Target, the succinyl-CoA synthetase beta chain (possibly a single domain of it): MRDQSQEDPREAQAAQWELNYVALDGNIGCMVNGAGLAMGTMDIVKLHGGEPANFLDVGGGATKERVTEAFKIILSDDKVKAVLVNIFGGIVRCDPDR

Starting design, a 72-residue minibinder: PSESLLVKAWLEARRRWRAKHPNTVVALYIAKGEYGGYYEVIVYDRSGDTVLLYLGSDDLEEVVDDFVREAQ

Co-folded model of the target and the binder:
Amino acid sequence: MRDQSQEDPREAQAAQWELNYVALDGNIGCMVNGAGLAMGTMDIVKLHGGEPANFLDVGGGATKERVTEAFKIILSDDKVKAVLVNIFGGIVRCDPDR
Amino acid sequence: PSESLLVKAWLEARRRWRAKHPNTVVALYIAKGEYGGYYEVIVYDRSGDTVLLYLGSDDLEEVVDDFVREAQ
Repeated sequence: MRDQSQEDPREAQAAQWELNYVALDGNIGCMVNGAGLAMGTMDIVKLHGGEPANFLDVGGGATKERVTEAFKIILSDDKVKAVLVNIFGGIVRCDPDR
Repeated sequence: PSESLLVKAWLEARRRWRAKHPNTVVALYIAKGEYGGYYEVIVYDRSGDTVLLYLGSDDLEEVVDDFVREAQ
């Protein structure tokens, strides 16, 4: 059970998938696999005039299923205009030929 | 060109893209791993179900430059 100060339905949904999601006020969705990458990714967004819509850490073992669910959670925020995905490990690729 | 500068260029280009295509979401995928890095710009419909544009390469500058061109 999450406490009242962190009651965002997307945070609860993310926790069911062992994803670490924190809602923020901006419009650039962020997905990373590690808290250090999250800080750097959000800093880059801010440096270039964007504002992060969220923190989302897929954690270790970022499978295609968990990344897909993370993407759905991020897109459920109507403020999101773009998504920056910064994942070390190269687990999800959309290249049909390689 | 640094990764930070390329992300900046992508952020600016996605604004132009979205001005012409407001019901889309633009994603930049940066993945590094066993095979080195692979980079994708993917445009989805708003629901995330349909890929409308796919650009992928092992060269981030190439992917971003291609998207900048598409966003004009």

The site centred on a target strand running from A82 to F88. The binder's first strand paired with it through the backbones of V26, L28, I30 and K32, while its first helix lay against target I44, H48, A82 and L84. Its second strand reached target F71 and the loop around C94. All structures and binding outcomes described here were computed predictions, not measurements.

## Variant 1: position 42

Mutating I to F at position 42 improved the modelled interface, and the change was kept. On the binder's second strand, I42 had only grazed target C94, whereas F42 rested against both C94 and F71. The larger ring probably covered more nonpolar surface, although binder Y44 lost its own contact with F71.

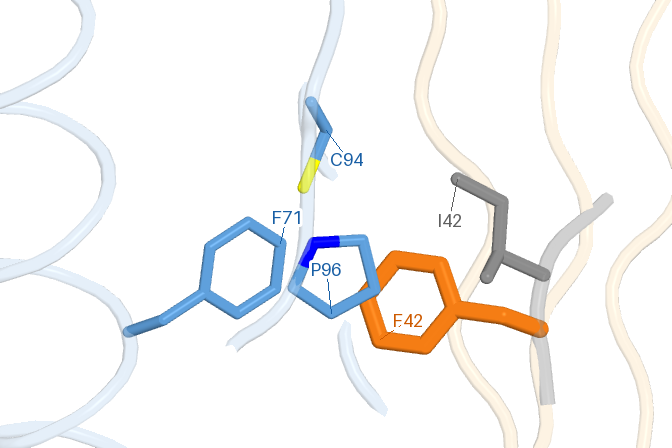
I to F at position 42, with the old side chain gray, the new one orange, and target F71, C94 and P96 blue. Each close-up shows one of several predicted models, with close polar atoms joined by dashes; the discussion ignores those that don't recur across predictions.

## Variant 2: positions 14 and 31

The calculation favored R to M at position 14 together with A to W at position 31, and both were carried forward. Helix position 14 touched target A82 either way. On the first strand, A31 had met target I91, while W31 reached I87 and C94. Burying a large aromatic ring plausibly helped, but neither mutation was tested alone.

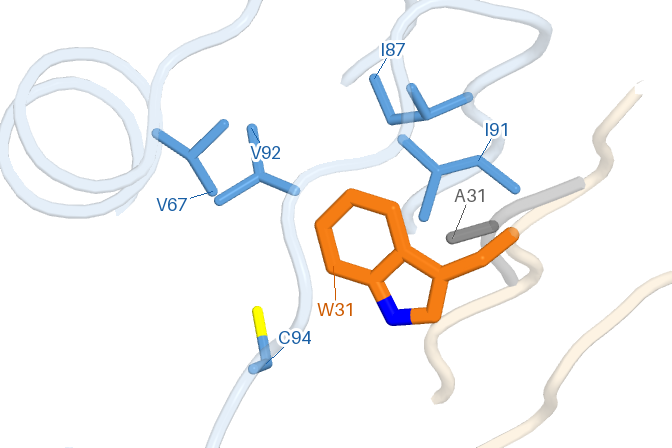
A to W at position 31, among target V67, I87, I91, V92 and C94.

## Variant 3: positions 36 and 42

G to L at position 36 with F to Y at position 42 was predicted to be neutral and was not adopted. Loop residue G36 had brushed target I91, and L36 found no lasting partner. F42 by now only skimmed target D95 and P96, as did Y42.

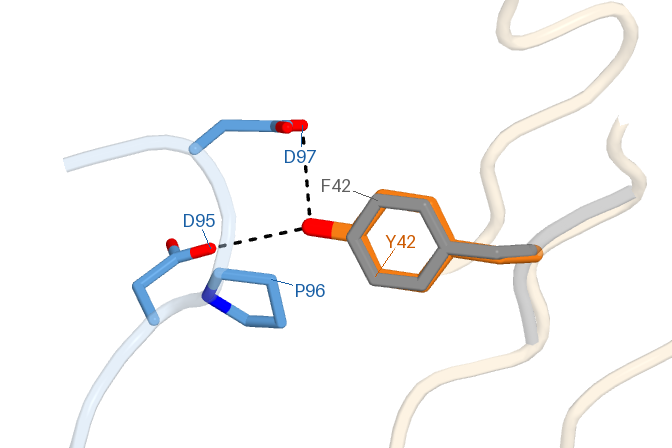
F to Y at position 42, near target D95, P96 and D97.

## Variant 4: positions 4 and 30

With S to N at position 4 and I to S at position 30, the modelled interface deteriorated, and both were dropped. In the helix, N4 kept the backbone hydrogen bond to target H48 but lost the additional bond S4 had made. S30 preserved the strand pairing and the contact with target N86, though serine generally supports a strand less well than isoleucine. Either mutation could have been responsible.

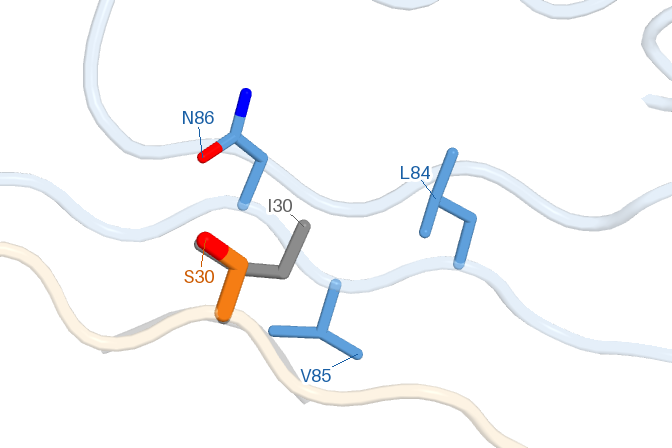
I to S at position 30, opposite target L84, V85 and N86.

## Variant 5: positions 5 and 7

L to E at position 5 and V to I at position 7 left the prediction essentially unchanged, so the best design so far stood. Neither residue at helix position 5 engaged the target. I7 added target L84 to the existing contact with I44, without a net gain in this pairing.

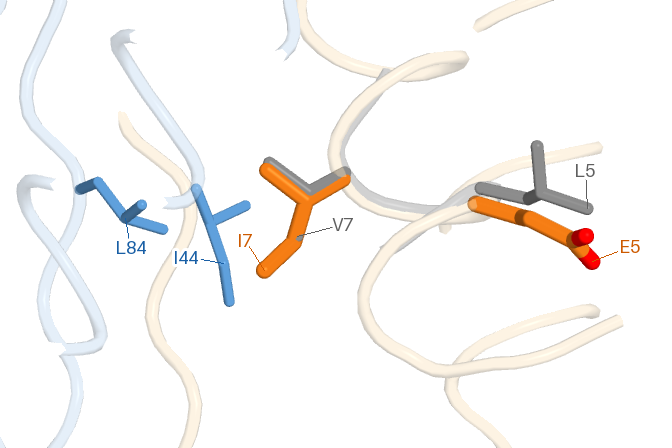
V to I at position 7 and L to E at position 5, with target I44 and L84.

## Variant 6: positions 26 and 30

V to I at position 26 combined with I to K at position 30 was strongly disfavored by the calculation and discarded. Both original residues had paired with the target strand, V26 at V83 and I30 at V85 and I87. The variant could not be placed reliably, so disrupted pairing was only a possible explanation.

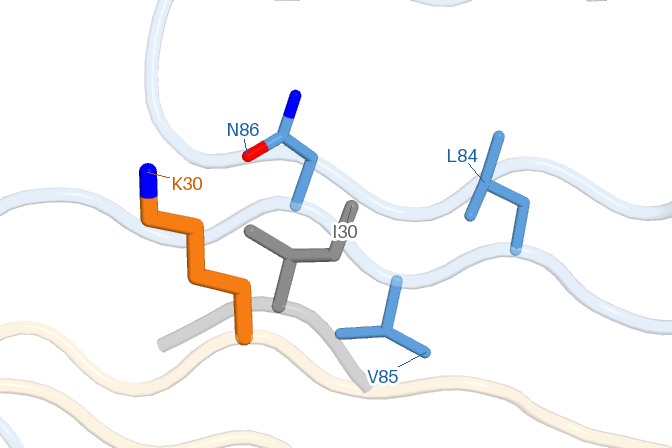
I to K at position 30, overlaid on the earlier design's pose beside target L84, V85 and N86.

## Variant 7: position 32

Changing K to Q at position 32 made no appreciable difference to the calculation, and K32 stayed. At the end of the first strand, both residues lay against target F88 and formed backbone bonds with I87 and G89, and Q32 added one to G90. The positive charge appeared dispensable.

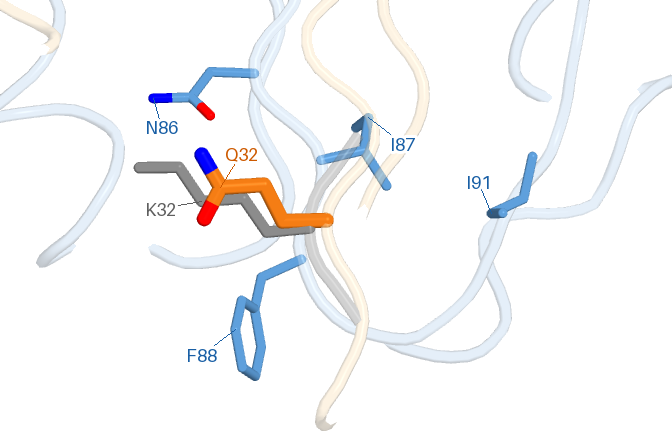
K to Q at position 32, with target N86, I87, F88 and I91.

## Variant 8: positions 25 and 32

V to L at position 25 plus K to N at position 32 was predicted to be deleterious and was set aside. On the first strand, L25 extended beyond target L75 to V80, K81 and A82, while N32 retained the lysine's contacts. The contacts therefore did not explain the decline.

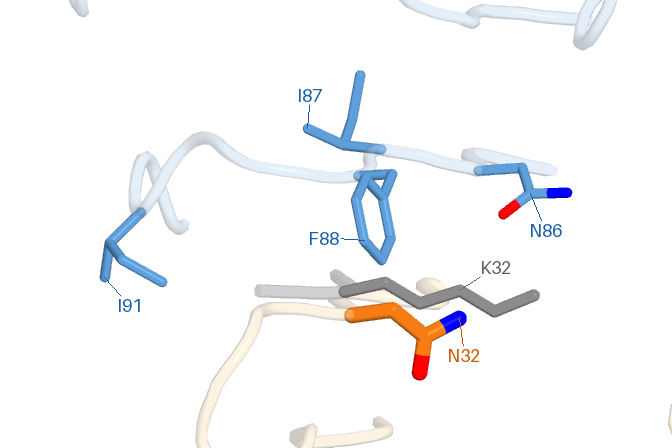
K to N at position 32, with target N86, I87, F88 and I91.

## Variant 9: positions 7 and 40

The modelled interface deteriorated sharply with V to Q at position 7 and E to N at position 40, and neither was kept. V7 had sat against target I44, while second-strand E40 had scarcely reached C94. No dependable arrangement emerged for the variant. A polar amide may have suited the nonpolar I44 patch poorly, but its effect was not isolated.

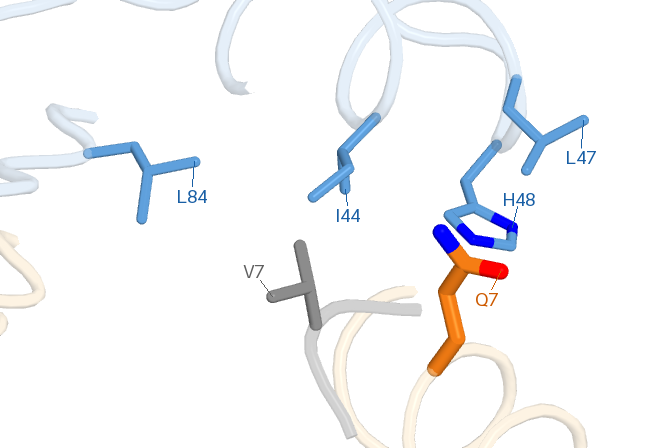
V to Q at position 7, overlaid on the earlier design's pose near target I44, L47, H48 and L84.

## Variant 10: position 48

G to A at position 48 was neutral in the calculation and was not retained. This binder loop position went from a glancing contact with target L75 to no stable contact, suggesting that it contributed little directly.

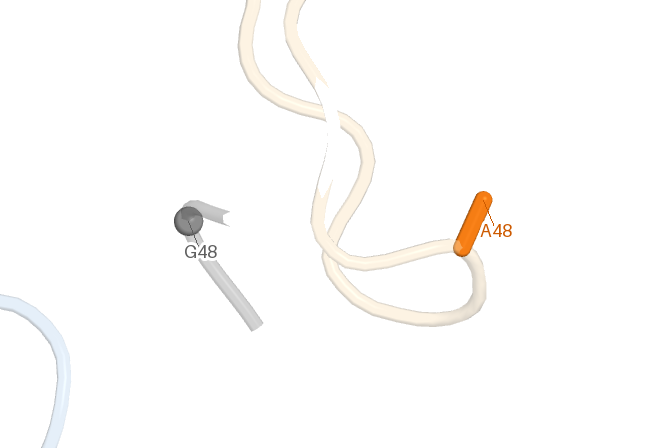
G to A at position 48, with the old binder overlaid on the new pose and no target residue close enough to draw.

## Variant 11: position 33

G to I at position 33 was predicted to be beneficial and entered the best design so far. The glycine, just past the first strand, had hardly met target I91, whereas I33 nestled against G90 and I91. Binder W31 and Y38 also gained contact with I91, suggesting a small hydrophobic cluster, and K32 gained a hydrogen bond to target N86.

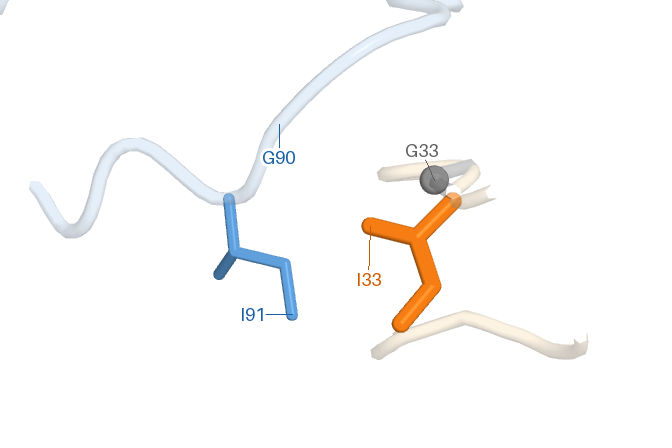
G to I at position 33, beside target G90 and I91.

## Variant 12: position 32

The calculation disfavored K to D at position 32, so lysine remained. D32 still touched target F88 but lost the hydrogen bond to N86 and the backbone bond to G90. Binder W31, I33 and Y38 each lost a contact with the target loop, so the short, acidic residue may have unsettled its neighbours.

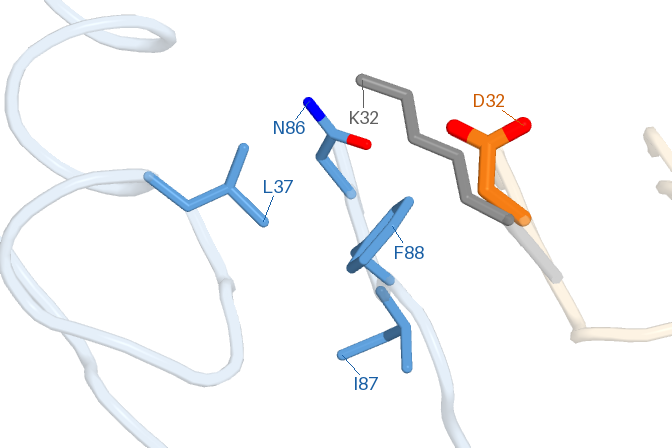
K to D at position 32, with target L37, N86, I87 and F88.

## Variant 13: positions 29 and 48

Y to F at position 29 with G to Q at position 48 made the modelled interface deteriorate, and the pair was dropped. First-strand F29 kept target V85 and added F71, while Q48 lost the glycine's faint contact with L75. Binder Y44 left target F71, and hydrogen bonds to target N86 and D78 disappeared. These losses may have outweighed the new packing, but could not be assigned to either mutation.

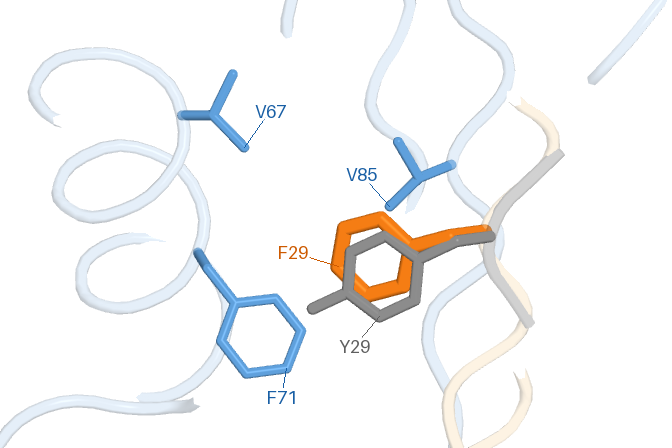
Y to F at position 29, near target V67, F71 and V85.

## Variant 14: position 28

L to R at position 28 was predicted to be highly deleterious and was rejected. Like leucine, R28 paired with target V83 and V85 and lay against L84. Placing a charge on that nonpolar surface was probably costly. Farther away, binder W31 and Y38 lost their contacts with target I91.

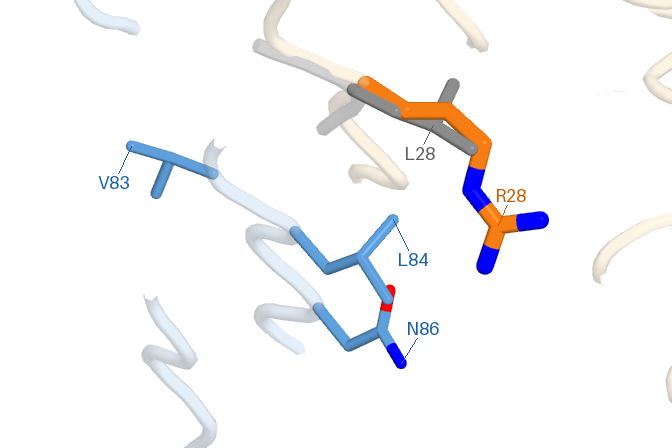
L to R at position 28, opposite target V83, L84 and N86.

## Variant 15: positions 7 and 42

The modelled interface improved with V to I at position 7 and F to I at position 42, and both were kept. I7 again bridged target I44 and L84, while position 42, restored to its starting residue, shifted from target P96 to C94. I7 had earlier belonged to a neutral pair and F42 had once been favored, so their value seemed to depend on the surrounding residues.

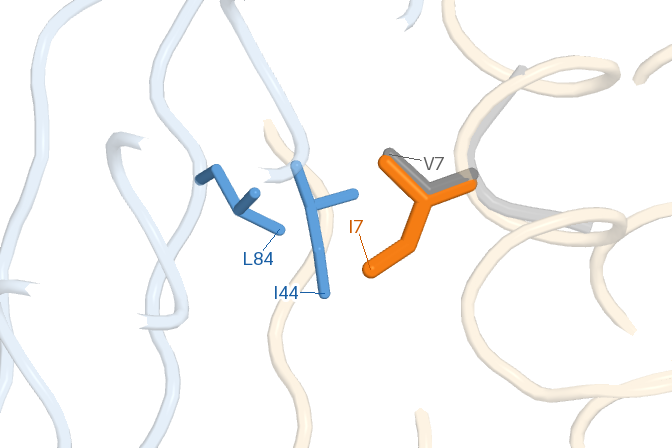
V to I at position 7, with target I44 and L84.

## Variant 16: position 33

I to F at position 33 was disfavored by the calculation, and isoleucine stayed. F33 kept target G90 but traded I91 for C94, and binder W31 and Y38 also lost I91. The ring apparently fitted this cluster less well than the branched side chain.

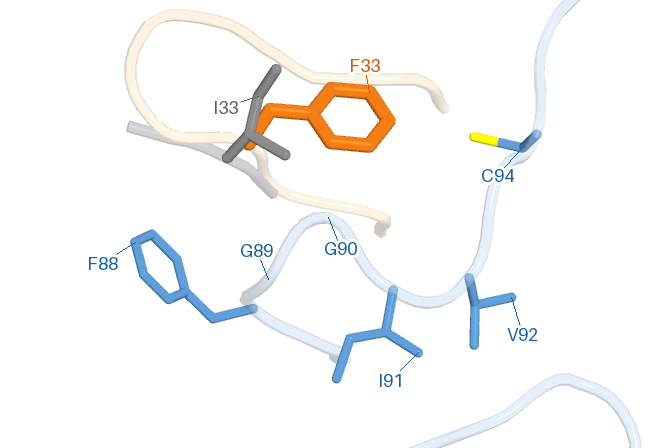
I to F at position 33, with target F88 through V92 and C94.

## Variant 17: position 32

K to M at position 32 caused a large deterioration in the modelled interface and was discarded. M32 held its contact with target F88 but lost the backbone bond to G90. Elsewhere, packing against target L84, V85 and C94 thinned. A polar tip may matter here, though the contacts did not fully explain the size of the effect.

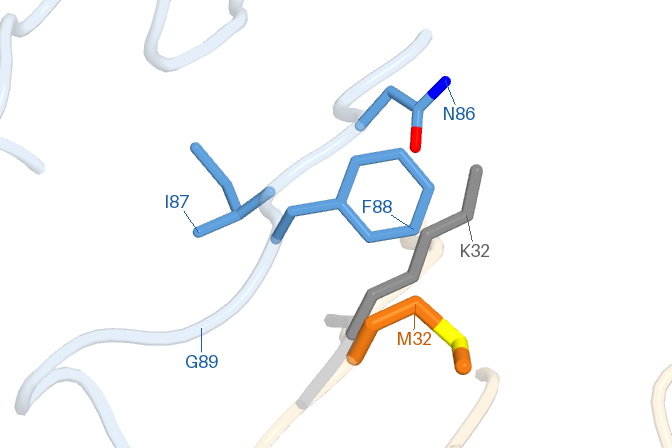
K to M at position 32, with target N86, I87, F88 and G89.

## Variant 18: position 28

The calculation heavily disfavored L to N at position 28, and leucine was retained. L28 had covered target L84 from the middle of the paired strand, but with N28 the binder had no reliable placement. As with arginine, the likely cost was the loss of a hydrophobic partner for L84.

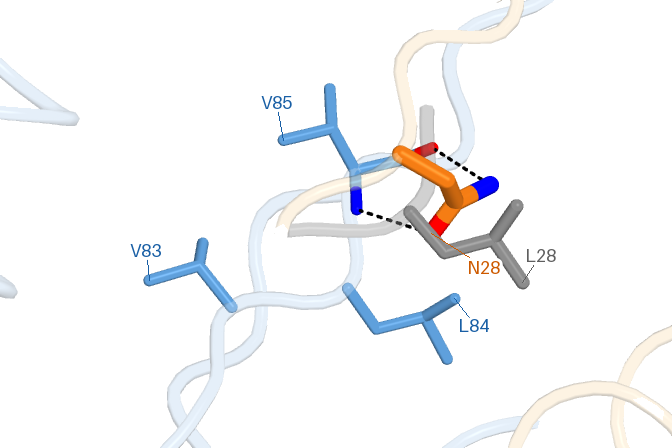
L to N at position 28, with target V83, L84 and V85.

## What the predictions favored

The best design overall: PSESLLIKAWLEAMRRWRAKHPNTVVALYIWKIEYGGYYEVIVYDRSGDTVLLYLGSDDLEEVVDDFVREAQ

Its modelled interface was confident and greatly improved over the start. It carried V to I at position 7, R to M at position 14, A to W at position 31 and G to I at position 33.

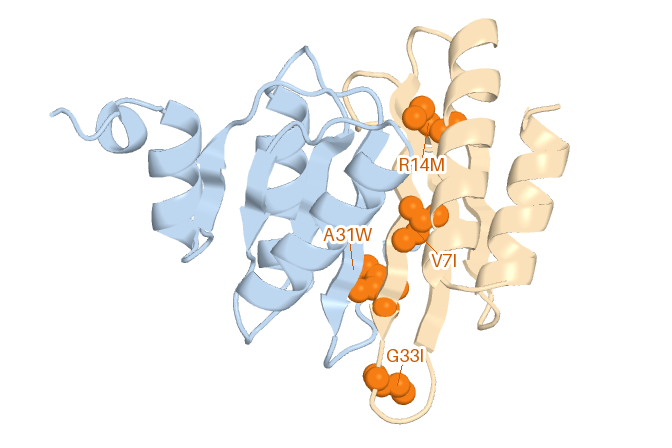
The final complex, with the target pale blue, the binder pale orange and side chains that differ from the start as orange spheres.

The predictions favored a binder that paired with the target strand through the backbones of positions 26, 28, 30 and 32, with hydrophobic packing on either side. On one side, binder L28 and I7 covered target L84, and I7 also met I44. On the other, W31 spread across target V85, I87 and the following loop, joining I33 and Y38 around target I91. Position 32 did best with a long, polar-tipped residue, K or Q, while the choice of I or F at position 42 depended on context.

The clearest things to avoid were R or N at binder position 28, D or M at 32, and F at 33. Polar replacements at 7 and 30 were also disfavored, but only alongside other mutations, so the case for branched hydrophobic residues there was less certain.